# Side-chain changes in a minibinder against a plant PfkB domain protein

The surface covered by the binder was largely nonpolar, made up of a β-strand of the target and the helices and loops around it. The target was a carbohydrate kinase PfkB domain-containing protein from Mesangiospermae, and the sequence used may represent a single domain of it.

Target sequence: MYYAVQAARSAGIPVIFDAGGMDSPIPQELLNYVDILSPNETELGRLTGMPTESFEDIAQAAAKCHKWGVKQVLVKLGEKGSSLFIEGEEPIQQPAIFAKKVLDTTGAGDAFTAAFAVALVEGKSKKECLKFAAAAVSLCVQVKGAIPSMPDRKSVLELLNYH

The binder was a 68-residue minibinder that met this surface mainly through three strands and a helix.

Starting sequence: NIANIEPDREMIIIFFPDGRANLIYRLTPEESGSSEPEVDPAHDLPDSEEMRQAMDLIERIAAYRAAQ

Predicted structure:
Amino acid sequence: MYYAVQAARSAGIPVIFDAGGMDSPIPQELLNYVDILSPNETELGRLTGMPTESFEDIAQAAAKCHKWGVKQVLVKLGEKGSSLFIEGEEPIQQPAIFAKKVLDTTGAGDAFTAAFAVALVEGKSKKECLKFAAAAVSLCVQVKGAIPSMPDRKSVLELLNYH
Amino acid sequence: NIANIEPDREMIIIFFPDGRANLIYRLTPEESGSSEPEVDPAHDLPDSEEMRQAMDLIERIAAYRAAQ
């Protein structure tokens, strides 16, 4: 992993670290190469040792991650949507996009982070990246048992255009 | 195919705690089968061969960008 993040930095490839299932501290040497840290509330609390009960709690925990040198913290909030904390900027909040039938939330976090990255490589703004990822998760949770159940791009765009 | 990706593409890599990685990049119309460019979903880097190919691609990109 260290070799891979160093190579990505040398190539100018942005690095996202998805904190999914992390049960130990992230080594600082790894964090030095991370552009965007992507935890949920539970993972953020575990990584920082801080509460994540309110939005203010989450913002303070994200600020601690900034002190580690991570400029962007993408917090996945489940039914409460998502927030992107950029060091020195106001946080960007995205409400969850309504899912008509929630069948399976397995893989929703992975789908969110992947969809965010897809929008980012397309050159979309951070706000549009969050909105695209929210739409992708909305579609993903309506499909049973689905990894890799990443919805196709056309379906996500149609959802966004009707809402 | 990762091995065929041109090194001047916009891309992002997602790392996971278990050592997996997703490489996110734009597809050409030829790769997507579409007449328009579009971005395809992430590709997992599941085993040693695909990981090695991904690392080789990253190194080719680094060399290309350093030469510009």
């Amino acid at each position: 992993m260290y070799y891979a993040v160093q190579a990505a930095r040398s190539a100018g490839i942005p690095v996202i670290f998805d904190a999914g299932g992390m049960d130990s501290p992230i080594p600082q040497e790894l964090l030095n190469y991370v552009d965007i840290l992507s935890p949920n509330e539970t993972e953020l609390g575990r990584l920082t040792g801080m509460p994540t009960e309110s939005f203010e709690d989450i913002a303070q925990a994200a600020a601690k991650c900034h002190k580690w040198g991570v400029k962007q913290v993408l917090v996945k909030l489940g039914e409460k949507g998502s927030s992107l904390f950029i060091e020195g900027e106001e946080p960007i909040q995205q409400p969850a996009i309504f899912a008509k039938k929630v069948l399976d939330t397995t893989g929703a976090g992975d789908a969110f982070t992947a969809a965010f990255a897809v929008a980012l490589v397309e050159g979309k703004s951070k706000k549009e990246c969050l909105k695209f990822a929210a739409a992708a998760v909305s579609l993903c949770v309506q499909v049973k048992g689905a990894i890799p159940s990443m919805p196709d791009r056309k379906s996500v765009l149609e959802l966004l255009n009707y809402h | 195919n990762i091995a065929n990706i041109e090194p001047d593409r916009e891309m992002i890599i997602i790392f996971f705690p278990d050592g997996r990685a997703n490489l996110i990049y734009r597809l050409t119309p030829e790769e997507s089968g579409s007449s328009e460019p579009e971005v395809d979903p992430a590709h997992d880097l599941p085993d040693s061969e695909e990981m090695r190919q991904a690392m080789d691609l990253i190194e080719r990109i680094a060399a290309y960008r350093a030469a510009q």

All structures were modeled, and all effects on binding are computed estimates that have not been tested by experiment. Each mutant was made from, and compared with, the best design up to that point, called the current lead. Changes always refer to binder residues.

## The binder's first strand

With Ile12Thr + Phe16Tyr in place, the binder was predicted to bind the target about as before, and the starting design remained the current lead. Both positions lay in the first strand, which paired with the target through backbone hydrogen bonds. Binder Ile12 had rested against target Pro14, Ile16, Ala117, Leu120 and Val121, whereas the smaller, more polar threonine reached only Ile16. Tyrosine at position 16 lay against target Asp18, as phenylalanine had. The lost packing carried no evident cost, although the effects of the two changes could not be separated.

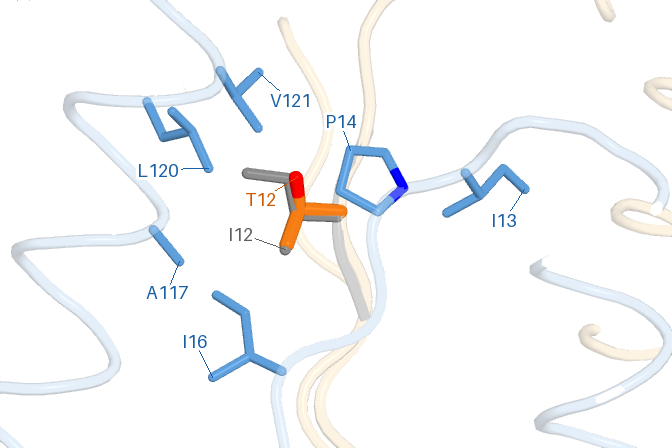
Ile12Thr, with the old side chain in gray, the new one in orange and target residues, including Pro14, Ile16, Leu120 and Val121, in blue. Dashes in these pictures mark polar contacts in a single prediction; some don't hold up in repeat predictions, and the text doesn't count them.

In the models, the Ile13Leu mutant seemed to bind about as strongly as the current lead, and it was not kept. The isoleucine had touched target Ile13 and Val15, while leucine met target Ala4, Val5, Ala8 and Val15. Backbone hydrogen bonds to target Pro14 and Ile16 persisted. Nearby, binder Phe15 exchanged target Ala4 and Val15 for Leu30, and binder Ile14 lost target Ile16, suggesting that nonpolar packing was redistributed with little net gain.

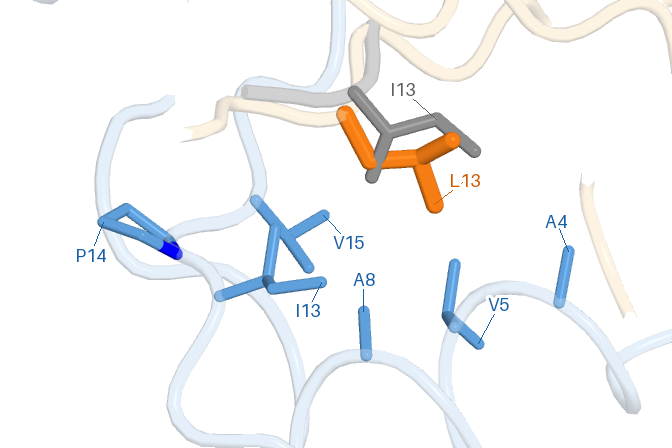
Ile13Leu with target Ala4, Val5, Ala8, Ile13, Pro14 and Val15.

For Ile12Phe, predicted affinity was down, and the change was discarded. The mutant could not be placed reliably on the target, so its contacts were unknown. The isoleucine had sat between target Pro14 and Ile16 on one side and Ala117, Leu120 and Val121 on the other. A rigid aromatic ring may have been too large for this space, which had accepted the smaller threonine.

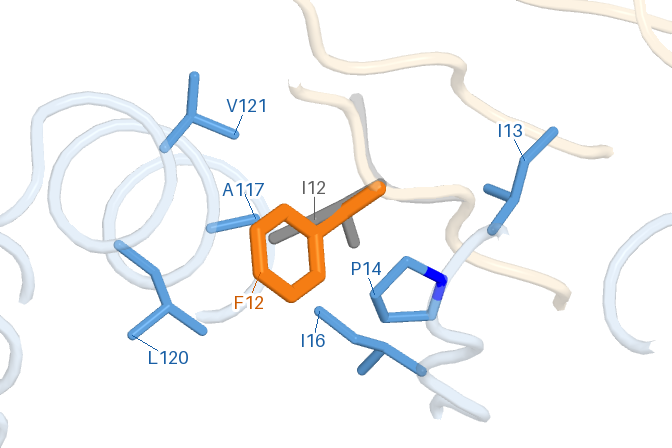
Ile12Phe with target Pro14, Ile16, Ala117, Leu120 and Val121.

## The binder's helix and third strand

Carrying Ala42Ile + Ile61Val, the binder was predicted to bind far more readily, and this mutant became the current lead. Position 42, in the third strand, made no lasting contact with the target as either residue. In the helix, shortening Ile61 to valine preserved packing against target Ile13 but gave up Ala11.

Elsewhere, binder Arg26 gained packing against target Glu122 and a hydrogen bond to its backbone, and binder Pro37 replaced Val39 against target Val118. Binder Ile13 lost target Val15, and binder Phe15 lost target Phe17. The contacts of the changed residues did not explain the improvement. The binder may have settled differently on the target, but neither change could be credited alone.

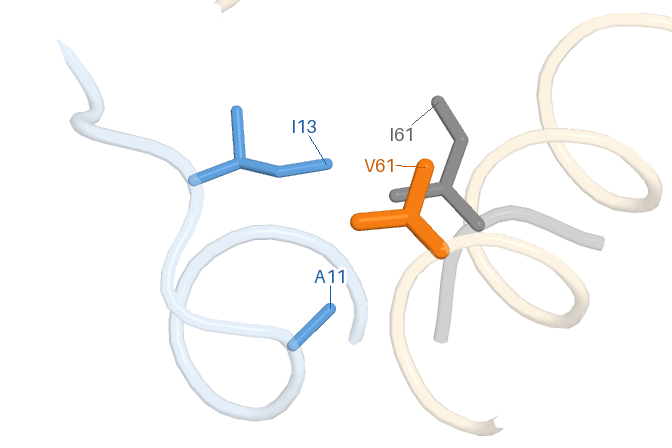
Ile61Val with target Ala11 and Ile13.

The Ile58Arg mutant appeared, by computation, to bind far less strongly than the current lead and was dropped. From the binder's helix, Ile58 had packed against target Ala7, Ala8 and Ile13, whereas arginine found no stable partner. Binder Met55 also lost target Tyr3 and Ala4, and binder Ala62 lost target Ala11, although binder Ile13 regained target Val15. This nonpolar patch offered nothing to offset a buried charge, so arginine probably loosened the helix from the surface.

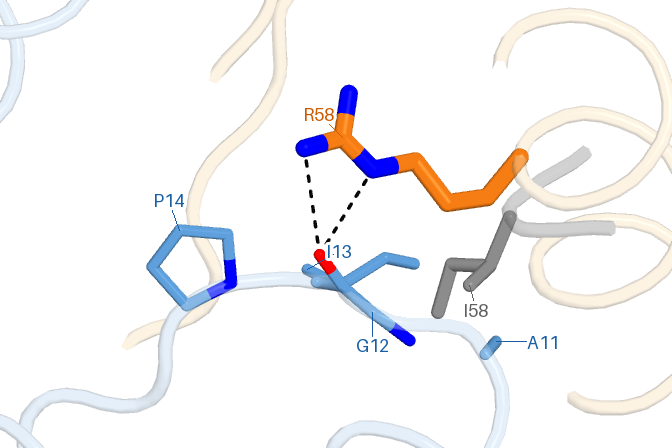
Ile58Arg, with the old binder laid onto the new pose, beside target Ala11, Gly12, Ile13 and Pro14.

Predicted affinity was sharply up for Asp44Val, which became the current lead. In the third strand, the aspartate had touched target Met1 and hydrogen-bonded to its backbone, while valine made no persistent contact. Binder Phe15 gained target Ala8, and binder Val39 gained target Val118 and Val121, as the contacts recently acquired by binder Arg26 and Pro37 disappeared. Valine favors strand conformations much more than aspartate does, so a better-ordered strand, or the removal of a charge near the interface, may have outweighed the lost hydrogen bonds.

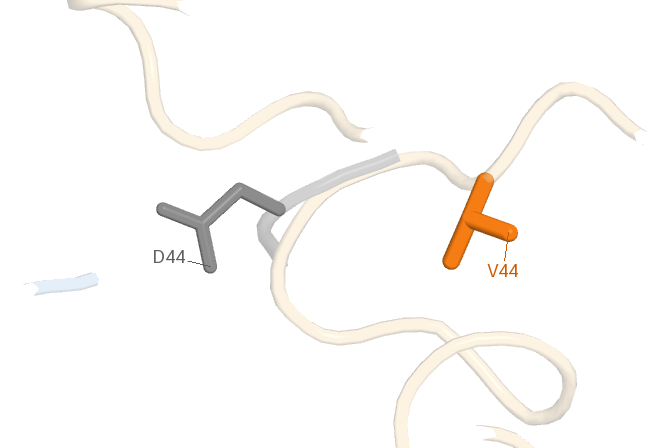
Asp44Val, with the old binder laid onto the new pose and no target residue close enough to be drawn.

## The binder's first two strands and an adjoining loop

Once Glu10Val was introduced, the binder was expected to bind much less readily, and the current lead was retained. Binder Glu10, in the loop before the first strand, had only grazed target Val121, and the mutant gave no dependable bound arrangement. So marginal a contact did not explain the loss. A β-branched, nonpolar residue may have disturbed the way the loop led into the strand.

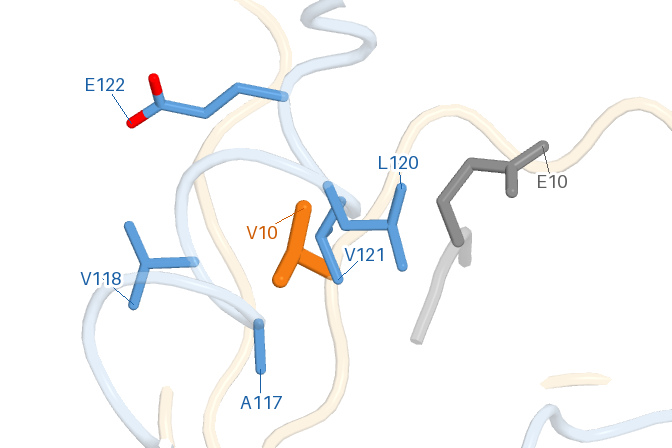
Glu10Val, laid onto the earlier design's pose, with target Ala117, Val118, Leu120, Val121 and Glu122.

Modeling suggested that the Ile24His mutant bound about as strongly as the current lead, and it was not adopted. In the second strand, isoleucine had covered target Ala117, Val118 and Val121. Histidine lay against target Ala114 and Ala117 instead, and binder Val39 lost target Val121. The position apparently tolerated a more polar ring that could still rest on the same target helix.

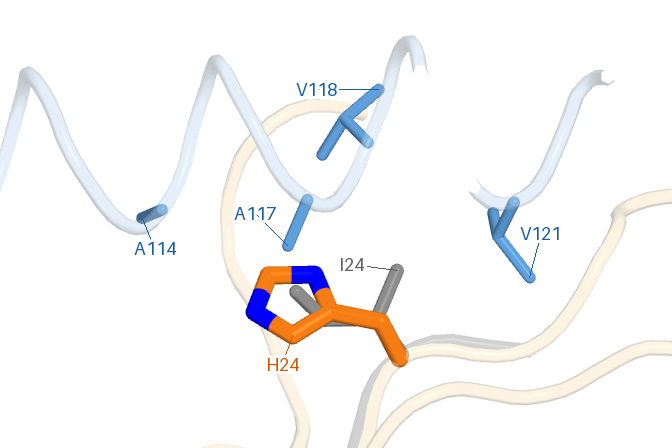
Ile24His with target Ala114, Ala117, Val118 and Val121.

For Gly19Trp, computed affinity fell, and the glycine was kept. This second-strand residue had made only glancing contact with target Met1. Tryptophan packed against target Met1, Tyr2 and Leu30, but binder Phe15 lost target Ala8. Glycine permits backbone angles that other residues adopt poorly, so local strain or crowding of Phe15 may have cost more than the added packing supplied.

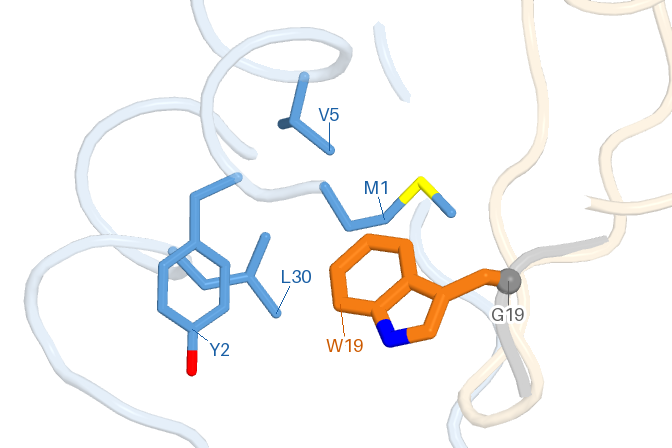
Gly19Trp with target Met1, Tyr2, Val5 and Leu30.

With Phe15Leu, the binder was predicted to bind far less readily, and the change was rejected. The phenylalanine ring had extended from the first strand to target Ala4, Val5, Ala8 and Val15. Leucine kept the backbone hydrogen bonds to target Ile16 and Asp18 but packed only against Val15. Binder Arg65 lost its hydrogen bond to the backbone of target Gly12, while binder Glu59 came to touch target Tyr3. Leucine, although hydrophobic, was probably too short to span the space between the target's strand and helix.

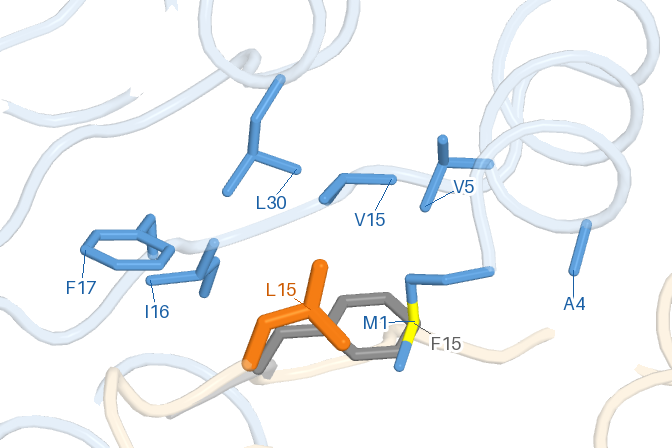
Phe15Leu with target residues including Ala4, Val5, Val15, Ile16 and Phe17.

## Positions near the target's helices

The Pro41Leu mutant seemed in the models to bind more strongly than the current lead and replaced it. Proline, in the third strand, had made no consistent contact with the target, and leucine only brushed target Ala114. However, binder Phe16 gained packing against target Asp110, and binder Val39 against target Glu122. Proline lacks a backbone amide hydrogen and fits poorly in strands, so the benefit plausibly came from a more regular sheet.

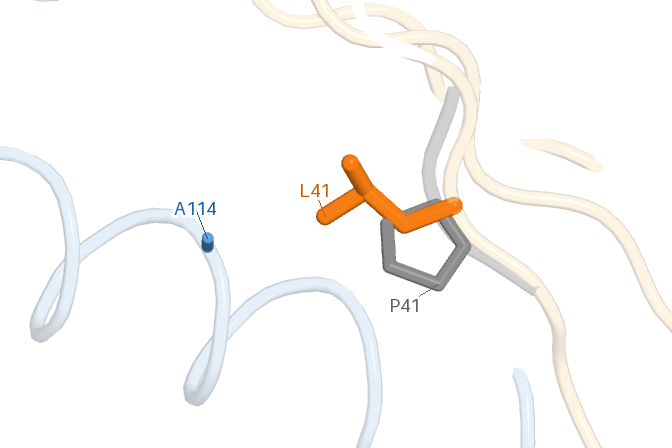
Pro41Leu with target Ala114.

Predicted affinity was essentially flat for Ile14Val, which was not carried forward. The first-strand isoleucine had contacted target Ile16, Thr113, Ala114 and Ala117, and valine retained Ile16 and Thr113. Both residues are β-branched and suit a strand, and the extra reach to the alanines appeared to add little.

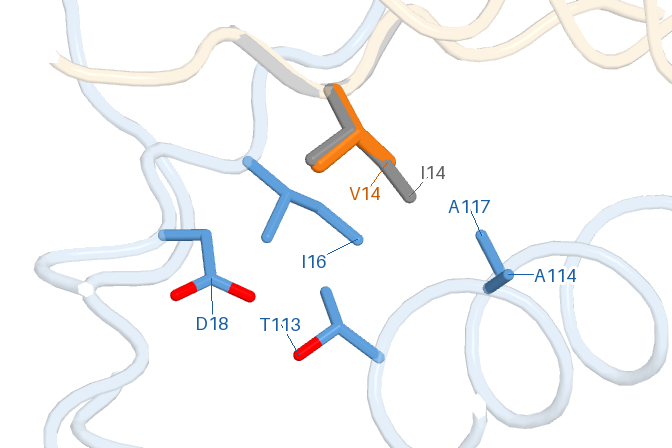
Ile14Val with target Ile16, Asp18, Thr113, Ala114 and Ala117.

After the Glu59Arg change, the binder was expected to bind much as before, and the current lead stood. Neither residue at this helix position held a steady contact with the target, which was consistent with indifference to the charge reversal. Binder Ile14 lost target Ala114 and binder Phe16 lost target Asp110, without an evident penalty.

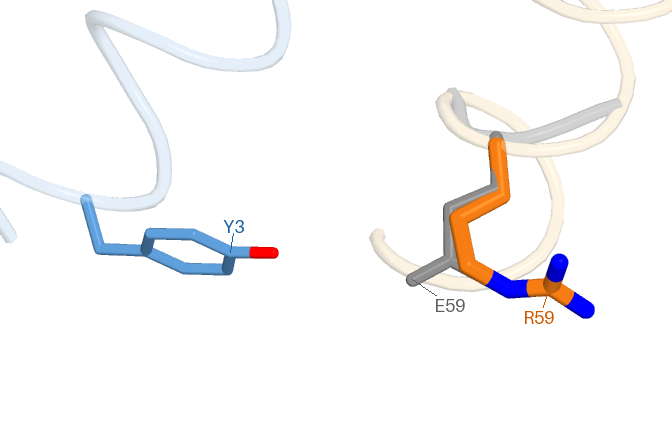
Glu59Arg with target Tyr3.

The Ile12Val mutant appeared to match the current lead in modeled binding strength and was set aside. Valine kept the isoleucine's packing against target Pro14, Ile16, Leu120 and Val121. Binder Ile14 lost target Ala114, and target Asp110 lost both its contact with binder Phe16 and its salt bridge with binder Arg20. Together with the threonine and phenylalanine mutants, this suggested that position 12 accepted a smaller side chain more easily than a larger one.

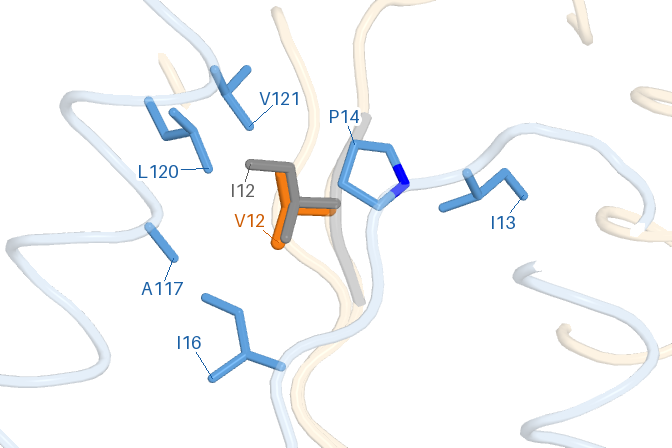
Ile12Val with target Pro14, Ile16, Leu120 and Val121.

For Met55Trp, computed affinity was about level, and methionine was retained. This helix residue had rested on target Tyr3 and Ala4, and tryptophan kept both while adding Ala7. The site evidently had room for a large ring, but the wider contact brought no clear advantage.

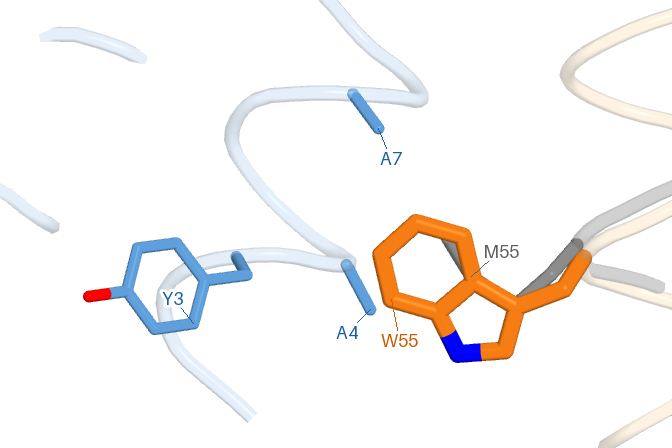
Met55Trp with target Tyr3, Ala4 and Ala7.

Bearing Ile24Val, the binder was predicted to bind about as readily as before, and the current lead was unchanged. Valine reached target Ala117, Val118 and Val121 from the second strand, just as isoleucine had, and binder Leu41 settled against target Ala114. As with histidine, the exact shape of this side chain seemed to matter little.

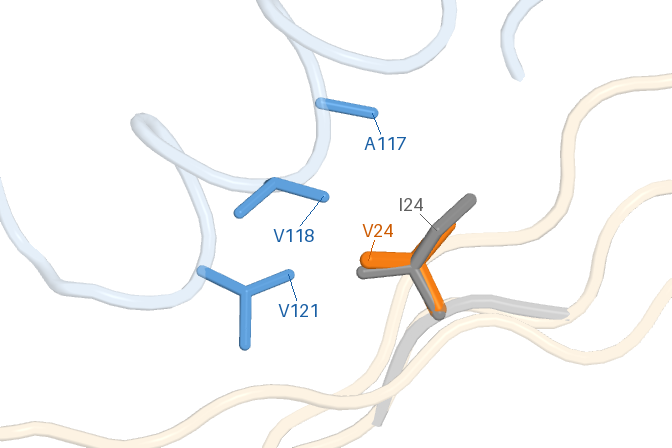
Ile24Val with target Ala117, Val118 and Val121.

## The interface as a whole

The best design overall carried Pro41Leu + Ala42Ile + Asp44Val + Ile61Val. It was predicted to bind far better than the starting design, and its interface was modeled with confidence.

Final sequence: NIANIEPDREMIIIFFPDGRANLIYRLTPEESGSSEPEVDLIHVLPDSEEMRQAMDLIERVAAYRAAQ

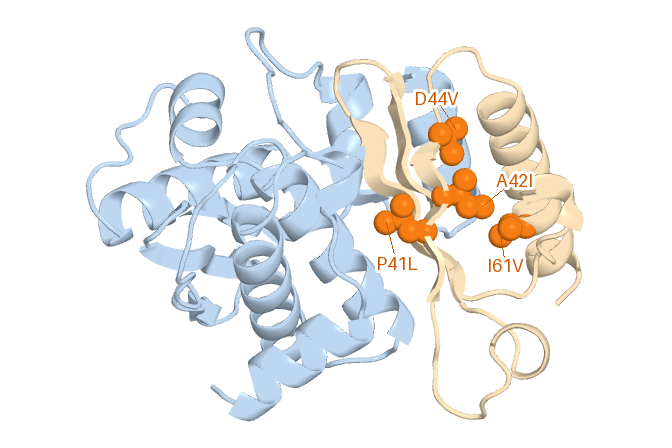
The final complex, with the target in pale blue, the binder in pale orange and the side chains that differ from the start as orange spheres.

The predictions favored a binder that paired its first strand with the target, through backbone hydrogen bonds from binder Ile13 and Phe15 to target Pro14, Ile16 and Asp18, with nonpolar packing on either side. The clearest side-chain preferences at the interface were an aromatic ring at binder position 15 and a hydrophobic residue at position 58, both facing the target helix that contains Ala8. Against the target helix bearing Val121, aliphatic residues suited binder positions 12, 14, 24 and 39, and valine was enough at each. Binder positions 13, 55 and 59 tolerated the replacements tried.

In the binder's third strand, the models preferred leucine to proline at position 41 and valine to aspartate at position 44, despite little direct contact, while Ile42 and Val61 were supported only as a pair. They argued against aromatic bulk at positions 12 and 19, valine in place of Glu10, leucine in place of Phe15 and a positive charge at position 58.